The target is an HNH nuclease domain-containing protein, or possibly one domain of it: MPRPDIGDVRAGLLTVKQAARIRGCKPKYLEQLVWQAVKADVLERDGACVICSRPDGVLDVHHRMARGSGGTSVAHIAFGMANLITLCREHHMWVEGNPDEAREHGWKLDHGDTLPADLEVLRFGATVRLFDDGSFLAVVA

The starting design was a 79-residue minibinder: SEEELLAEVAKAKRKVEALLRRLEREEARLKAPSFTIESAIERVQKLLDYIDEAMKNGTRKQRKKVLRAAKAMLATFAQ

Predicted starting complex, target first:
Amino acid sequence: MPRPDIGDVRAGLLTVKQAARIRGCKPKYLEQLVWQAVKADVLERDGACVICSRPDGVLDVHHRMARGSGGTSVAHIAFGMANLITLCREHHMWVEGNPDEAREHGWKLDHGDTLPADLEVLRFGATVRLFDDGSFLAVVA
Amino acid sequence: SEEELLAEVAKAKRKVEALLRRLEREEARLKAPSFTIESAIERVQKLLDYIDEAMKNGTRKQRKKVLRAAKAMLATFAQ
Repeated sequence: MPRPDIGDVRAGLLTVKQAARIRGCKPKYLEQLVWQAVKADVLERDGACVICSRPDGVLDVHHRMARGSGGTSVAHIAFGMANLITLCREHHMWVEGNPDEAREHGWKLDHGDTLPADLEVLRFGATVRLFDDGSFLAVVA
Repeated sequence: SEEELLAEVAKAKRKVEALLRRLEREEARLKAPSFTIESAIERVQKLLDYIDEAMKNGTRKQRKKVLRAAKAMLATFAQ
């Protein structure tokens, strides 16, 4: 059988645990490979902190909807590019400390049935919807 | 080469400057203030400041980062 690739895990076709078993490796190792690939793609999409446009320094990749809520990783929450935005360290800390205001701009999402791709986010001063394939659509006011 | 990268950054800067002028014209046509367009103008202006610093004093890595950021900004507003 062909070895499962990072793409199958990102797409949710296999869980990390299932893919690691097929590959014969530790789940945590595979998860890190998947995360590094996703993080690289998000950084390439955004190029800078989406709040302040800073292109350098420490840039974090932030989950809009927290992956730790409920204790179980779901692929579109953990690895879906619609749920992920690039923030500088300063604004990453700000979002964590200011959740109500962050929610007003889509930088933080409550756990629920609504998919991150269906919820708008303020990105470089434009209101957009982000999609799991790395694309986005500007919302015309 | 370093000279080629600096030329690419300068080209991207001109495109971001054109975007800023477009946004300012759009703002001037509005009957009332818009938080969204004011925020976009501020973000584009901030990026231009980062580009200028990288061109003046930046390393190769910093210049690549501002080039990437400029392309992402331009793509955001191309829709």

The site included a target stretch from E44 to D56, a hairpin from L122 to V128, a strand at F136 to A138, and H105. Binder helix 2 set F35 against target H105, A40 against the hairpin, and R43 and Y50 along the target's I51 to P55 loop. Helix 3 met the hairpin and the acidic target residues E44, D46 and D56, while the binder's terminal Q79 reached the strand. All structures and outcomes here were computed, and binding was never measured. Each step mutated the incumbent, the best binder so far.

Step 1, V44->A/Y50->H/F77->H, gave much lower predicted affinity. Y50 had rested on target R54 and P55, and F77 on target A126, while V44 had no lasting contact. No reliable complex emerged. Shrinking two aromatic side chains may have cost packing, but the three mutations were not separated.

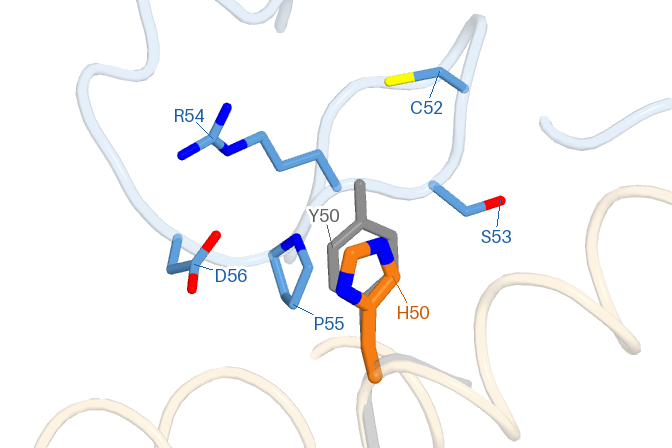
Y50->H laid onto the earlier pose, with the old side chain gray, the new one orange and target C52 to D56 blue. In every panel, a dashed line is a polar contact in that particular model; a bond that most other predictions lack is treated as absent in the text.

Step 2 made S39->M/V66->W/Q79->I, and predicted affinity fell sharply. S39 and V66 had only grazed target G125 and P55, respectively, whereas Q79 had hydrogen-bonded to the backbone of target F136 and A138. The variant could not be placed confidently, perhaps because of added bulk or the loss of glutamine's amide.

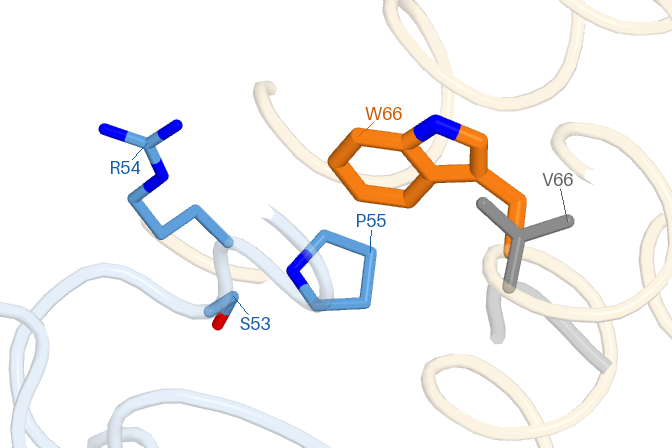
V66->W beside target S53, R54 and P55.

With R43->G/Y50->T/T76->I in step 3, modelled affinity was again far lower. The mutations removed an arginine lying on target I51, C52 and F124, the tyrosine ring, and a threonine hydrogen-bonded to target R123. Glycine can also loosen a helix, but without a dependable pose the cause stayed open.

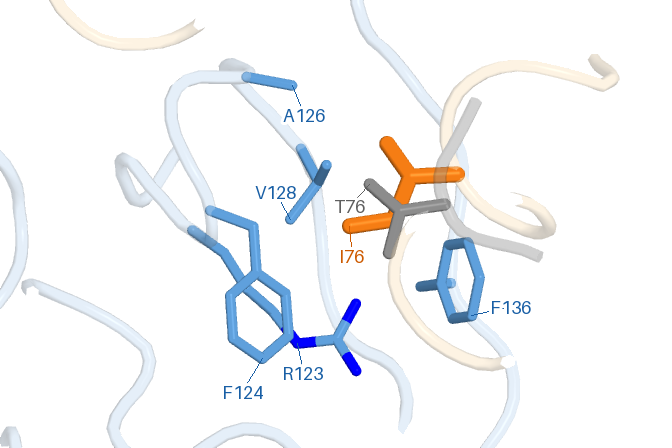
T76->I among target R123, F124, A126, V128 and F136.

Step 4, F35->S, left predicted affinity about the same. Serine gave up the ring's contact with target H105 and formed no steady replacement, suggesting that this contact contributed little. The incumbent kept F35.

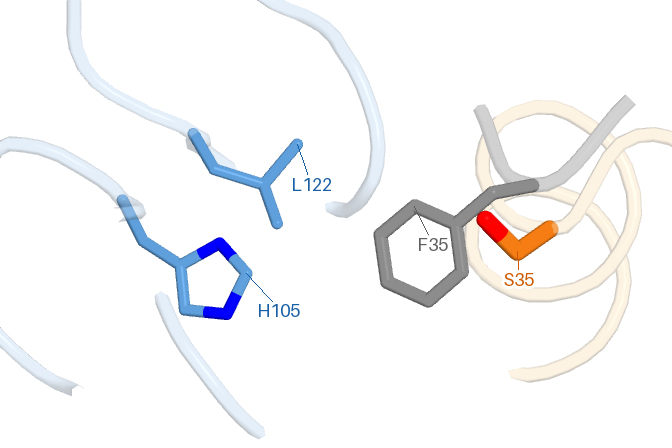
F35->S near target H105 and L122.

Step 5 combined F35->K/M73->L/Q79->M and lowered predicted affinity greatly. M73 had lain against target F124, and Q79 had bonded to the target strand. The new pose was uncertain. Branched leucine may have fitted poorly, or methionine's lack of an amide may have mattered, though a charge at position 35 could also have been unfavorable.

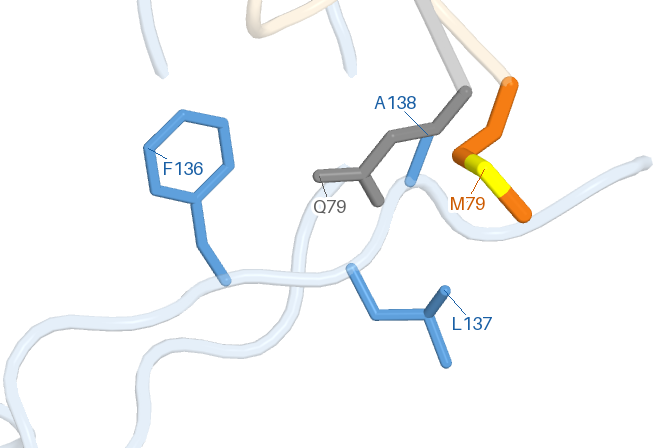
Q79->M beside target F136, L137 and A138.

In step 6, Y50->R alone made computed affinity much lower. A ring lying on target R54 and P55 became a flexible cation, and no convincing complex remained. Aromatic faces pack well against proline and arginine, so lost packing, perhaps with repulsion from target R54, was a plausible cause in this background.

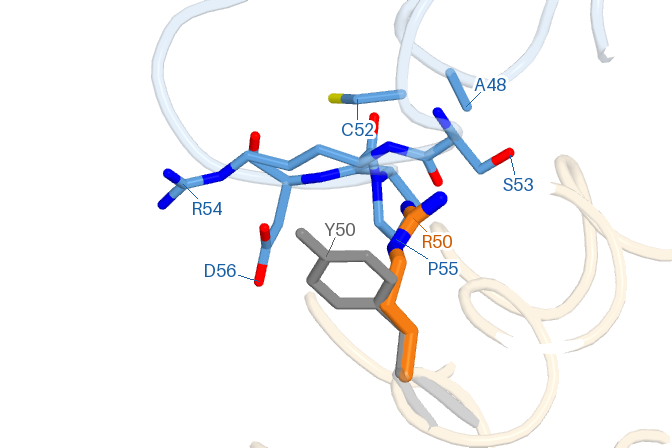
Y50->R laid onto the earlier pose, with target A48 and C52 to D56.

Predicted affinity was essentially unchanged by K65->A in step 7. Lysine had touched target D56 from helix 3, and alanine touched neighboring P55 instead. The positive charge therefore seemed dispensable, but the mutation was not carried forward.

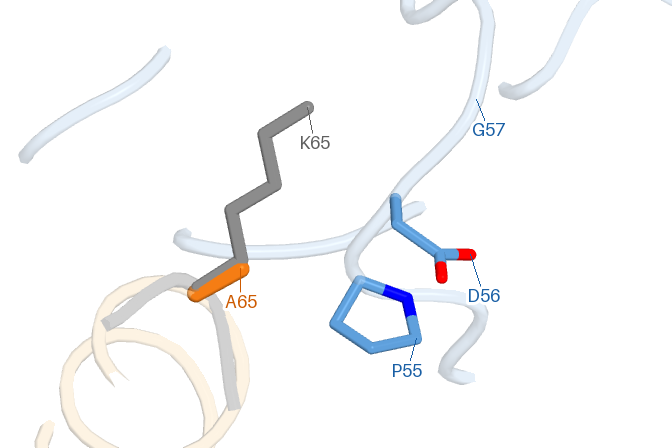
K65->A near target P55, D56 and G57.

Step 8 tried V66->W by itself, and predicted affinity dropped steeply. Valine had just brushed target P55, and with tryptophan the binder had no trustworthy placement. The large ring probably crowded the target loop or the binder's own helices. This mutation alone could have accounted for step 2.

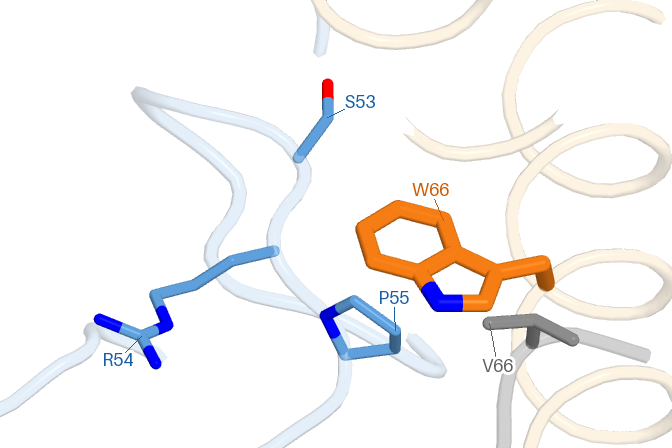
V66->W next to target S53 to P55.

Step 9 isolated Y50->H, with far lower modelled affinity. The pose was again unresolved. Histidine is aromatic but smaller and more polar than tyrosine, so it may have covered target R54 and P55 poorly. This was enough to account for step 1, without clearing the other two mutations there.

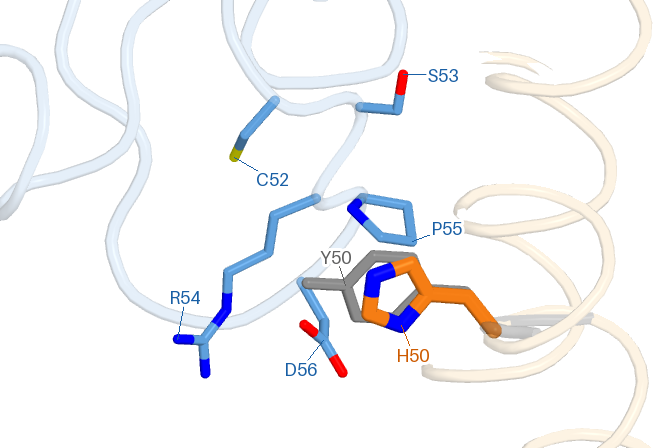
Y50->H laid onto the earlier pose, beside target C52 to D56.

Step 10, R43->A, gave much higher predicted affinity. Arginine had hydrogen-bonded to the backbone of target I51 and packed against I51, C52 and F124. Alanine kept the target F124 contact and the bond from its own backbone to target S53. Elsewhere, binder F35 gained target L122 and binder K46 gained target C52. A small, helix-favoring residue may have let helix 2 seat better, outweighing the lost hydrogen bond. This variant became the incumbent.

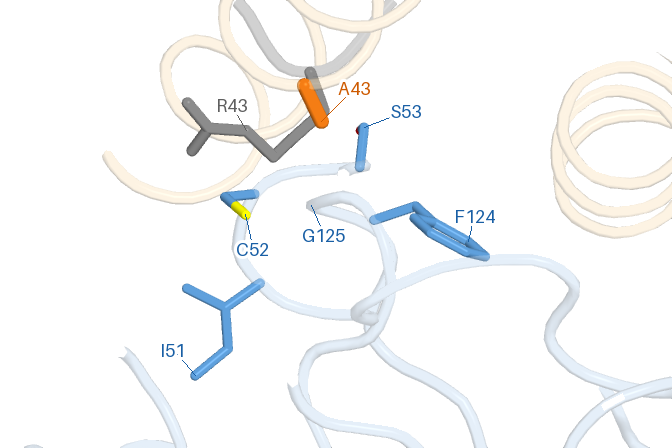
R43->A among target I51, C52, S53, F124 and G125.

Step 11 added A40->E/Y50->R/K65->R, and predicted affinity was far lower. E40 touched target A126 as well as G125. R50 still lay on target R54 and P55 but brought like charges together, while R65 traded target D56 for packing and a backbone bond at P55. Binder F35 lost target H105 and L122, and binder K46 lost target C52, suggesting that helix 2 had been displaced.

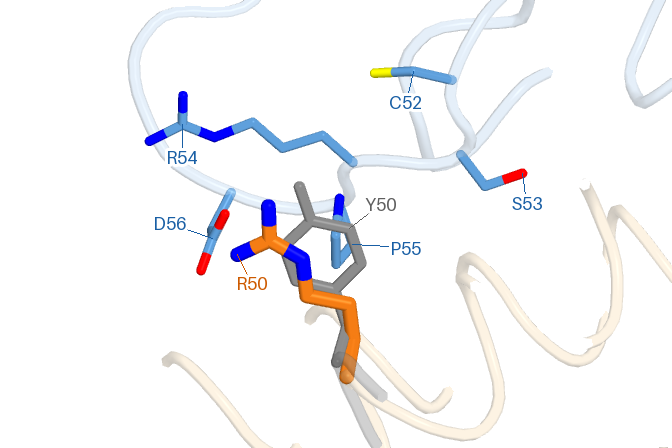
Y50->R against target C52 to D56.

Computed affinity also fell a long way with F35->N/A69->L/Q79->M in step 12. F35 had covered target H105 and L122, Q79 had touched target A138, and A69 had sat just within reach of target G47, A48 and P55. Leucine may have overfilled that gap, but no reliable pose or single mutation tested the idea.

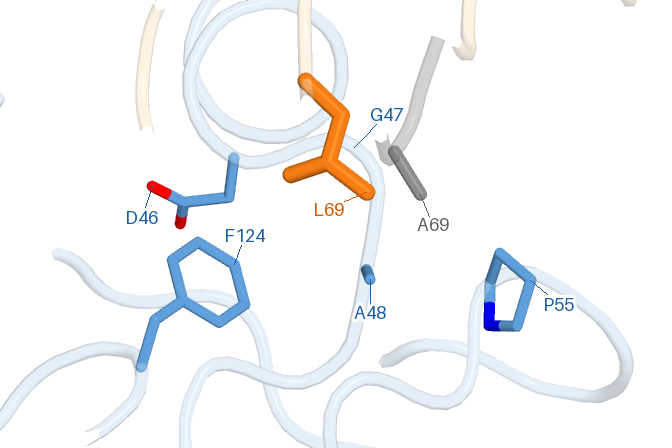
A69->L among target D46, G47, A48, P55 and F124.

Step 13, K46->N/Y50->R/K65->R, held predicted affinity roughly level. N46 replaced packing on target C52 with a hydrogen bond to its backbone. R50 remained near positive target R54 but formed a salt bridge with target D56, and R65 made only faint contacts. The new polar bonds may have compensated for losing tyrosine. The contrast with step 11 could reflect gaining N46, keeping A40, or both. The incumbent stood.

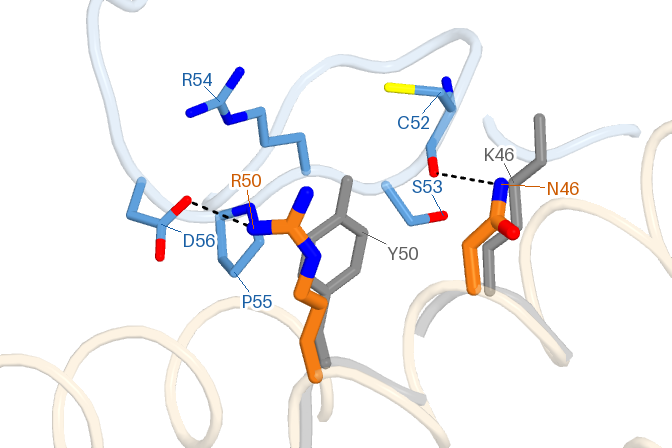
Y50->R and K46->N along target C52 to D56.

In step 14, T36->P/S39->I/K46->T raised predicted affinity. Glancing contacts on helix 2 became real packing, with P36 on target L122 and I39 on target G125, while T46 largely let go of target C52. The backbone of binder L47 gained a bond to target S53, and Y50 exchanged target S53 for D56. Binder A43 and K65 lost their packing on target F124 and D56, respectively. Better nonpolar coverage of the hairpin was a likely reason, although no mutation was isolated. All three entered the incumbent.

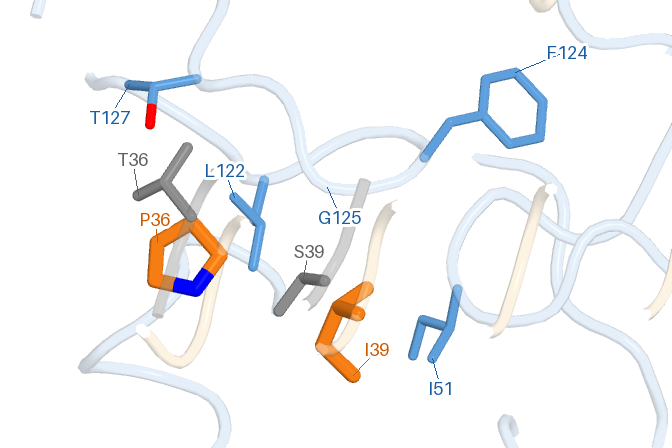
S39->I and T36->P near target I51, L122, F124, G125 and T127.

V9->I/K65->R/F77->H, in step 15, made no appreciable difference to predicted affinity. Position 9, on helix 1, still had no steady target contact, and position 65 stayed peripheral. H77 kept target A126 and swapped packing on target F124 for a bond to its backbone. Binder T76 gained target F124, but Q79 lost its bonds to the target strand. Gains and losses may have cancelled, and none of the mutations was kept.

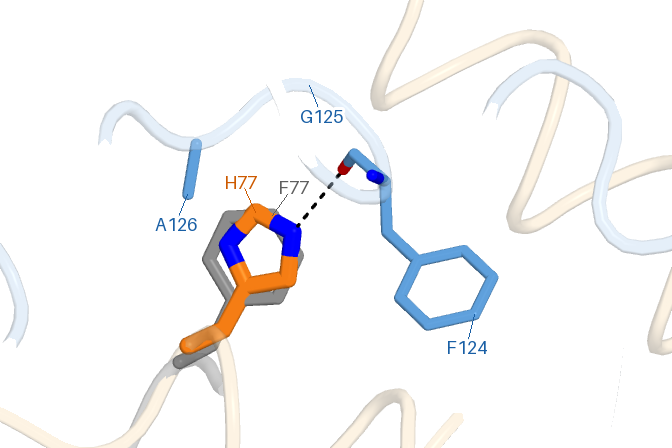
F77->H beside target F124, G125 and A126.

Step 16, V9->I/F35->S/A72->G, yielded much lower modelled affinity. I9 stayed off the interface, S35 retained only a trace of contact with target H105, and G72 lost alanine's packing on target D46. Binder I39 gained target L122, but L47 lost its bond to target S53. Because the first two mutations had appeared in neutral variants, helix-weakening G72 was the leading suspect, although F35 might have mattered more now that it also covered target L122.

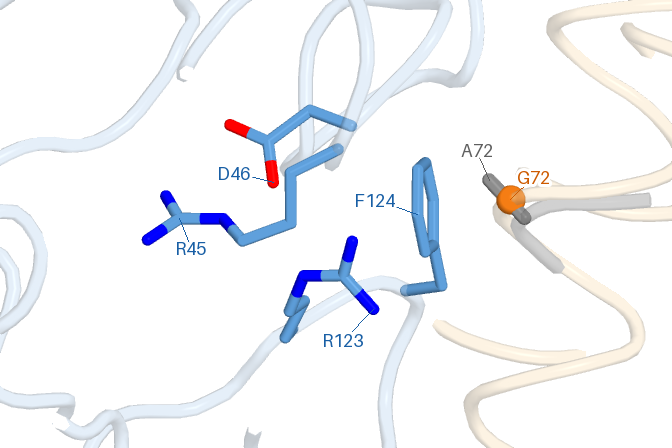
A72->G among target R45, D46, R123 and F124.

After I39->N in step 17, predicted affinity was much as before. Asparagine still lay on target G125, added target L122 and hydrogen-bonded to the backbone of target I51, while binder F35 reached target W107. The added contacts did not explain the flat result, though the cost of burying an amide might. I39 stayed.

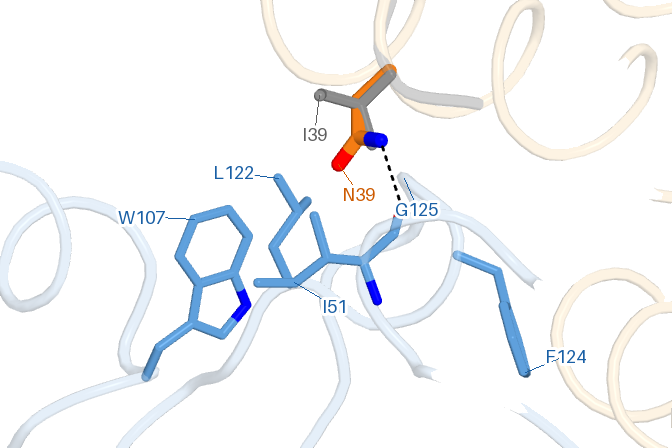
I39->N with target I51, W107, L122, F124 and G125.

The best design overall carried T36->P/S39->I/R43->A/K46->T, with a confidently modelled interface and much higher predicted affinity than the start: SEEELLAEVAKAKRKVEALLRRLEREEARLKAPSFPIEIAIEAVQTLLDYIDEAMKNGTRKQRKKVLRAAKAMLATFAQ

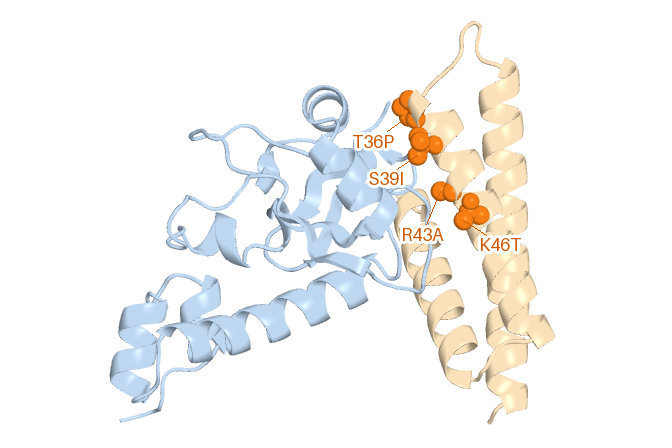
The final complex, with the target pale blue, the binder pale orange and the side chains that differ from the start as orange spheres.

The predictions favored a binder whose helix 2 lay snugly along the target loop and hairpin. That meant alanine rather than arginine at binder position 43, backbone bonds from 43 and 47 to target S53, and tyrosine at 50 over target R54 to D56. Binder P36, I39 and T46 were favored as a set, with asparagine equally acceptable at 39. Position 65 was tolerant, as was 35 to serine in the starting design.

The favored design also kept binder A40 on target G125, R68 paired with target E44, A72 on target D46, M73 and F77 on target F124, T76 bonded to target R123, and Q79 bonded to the target strand, although none was tested alone. The predictions argued against tryptophan at binder position 66 and against histidine or an uncompensated arginine at 50. Less certainly, they disfavored larger side chains at 40 and 69 and glycine at 72.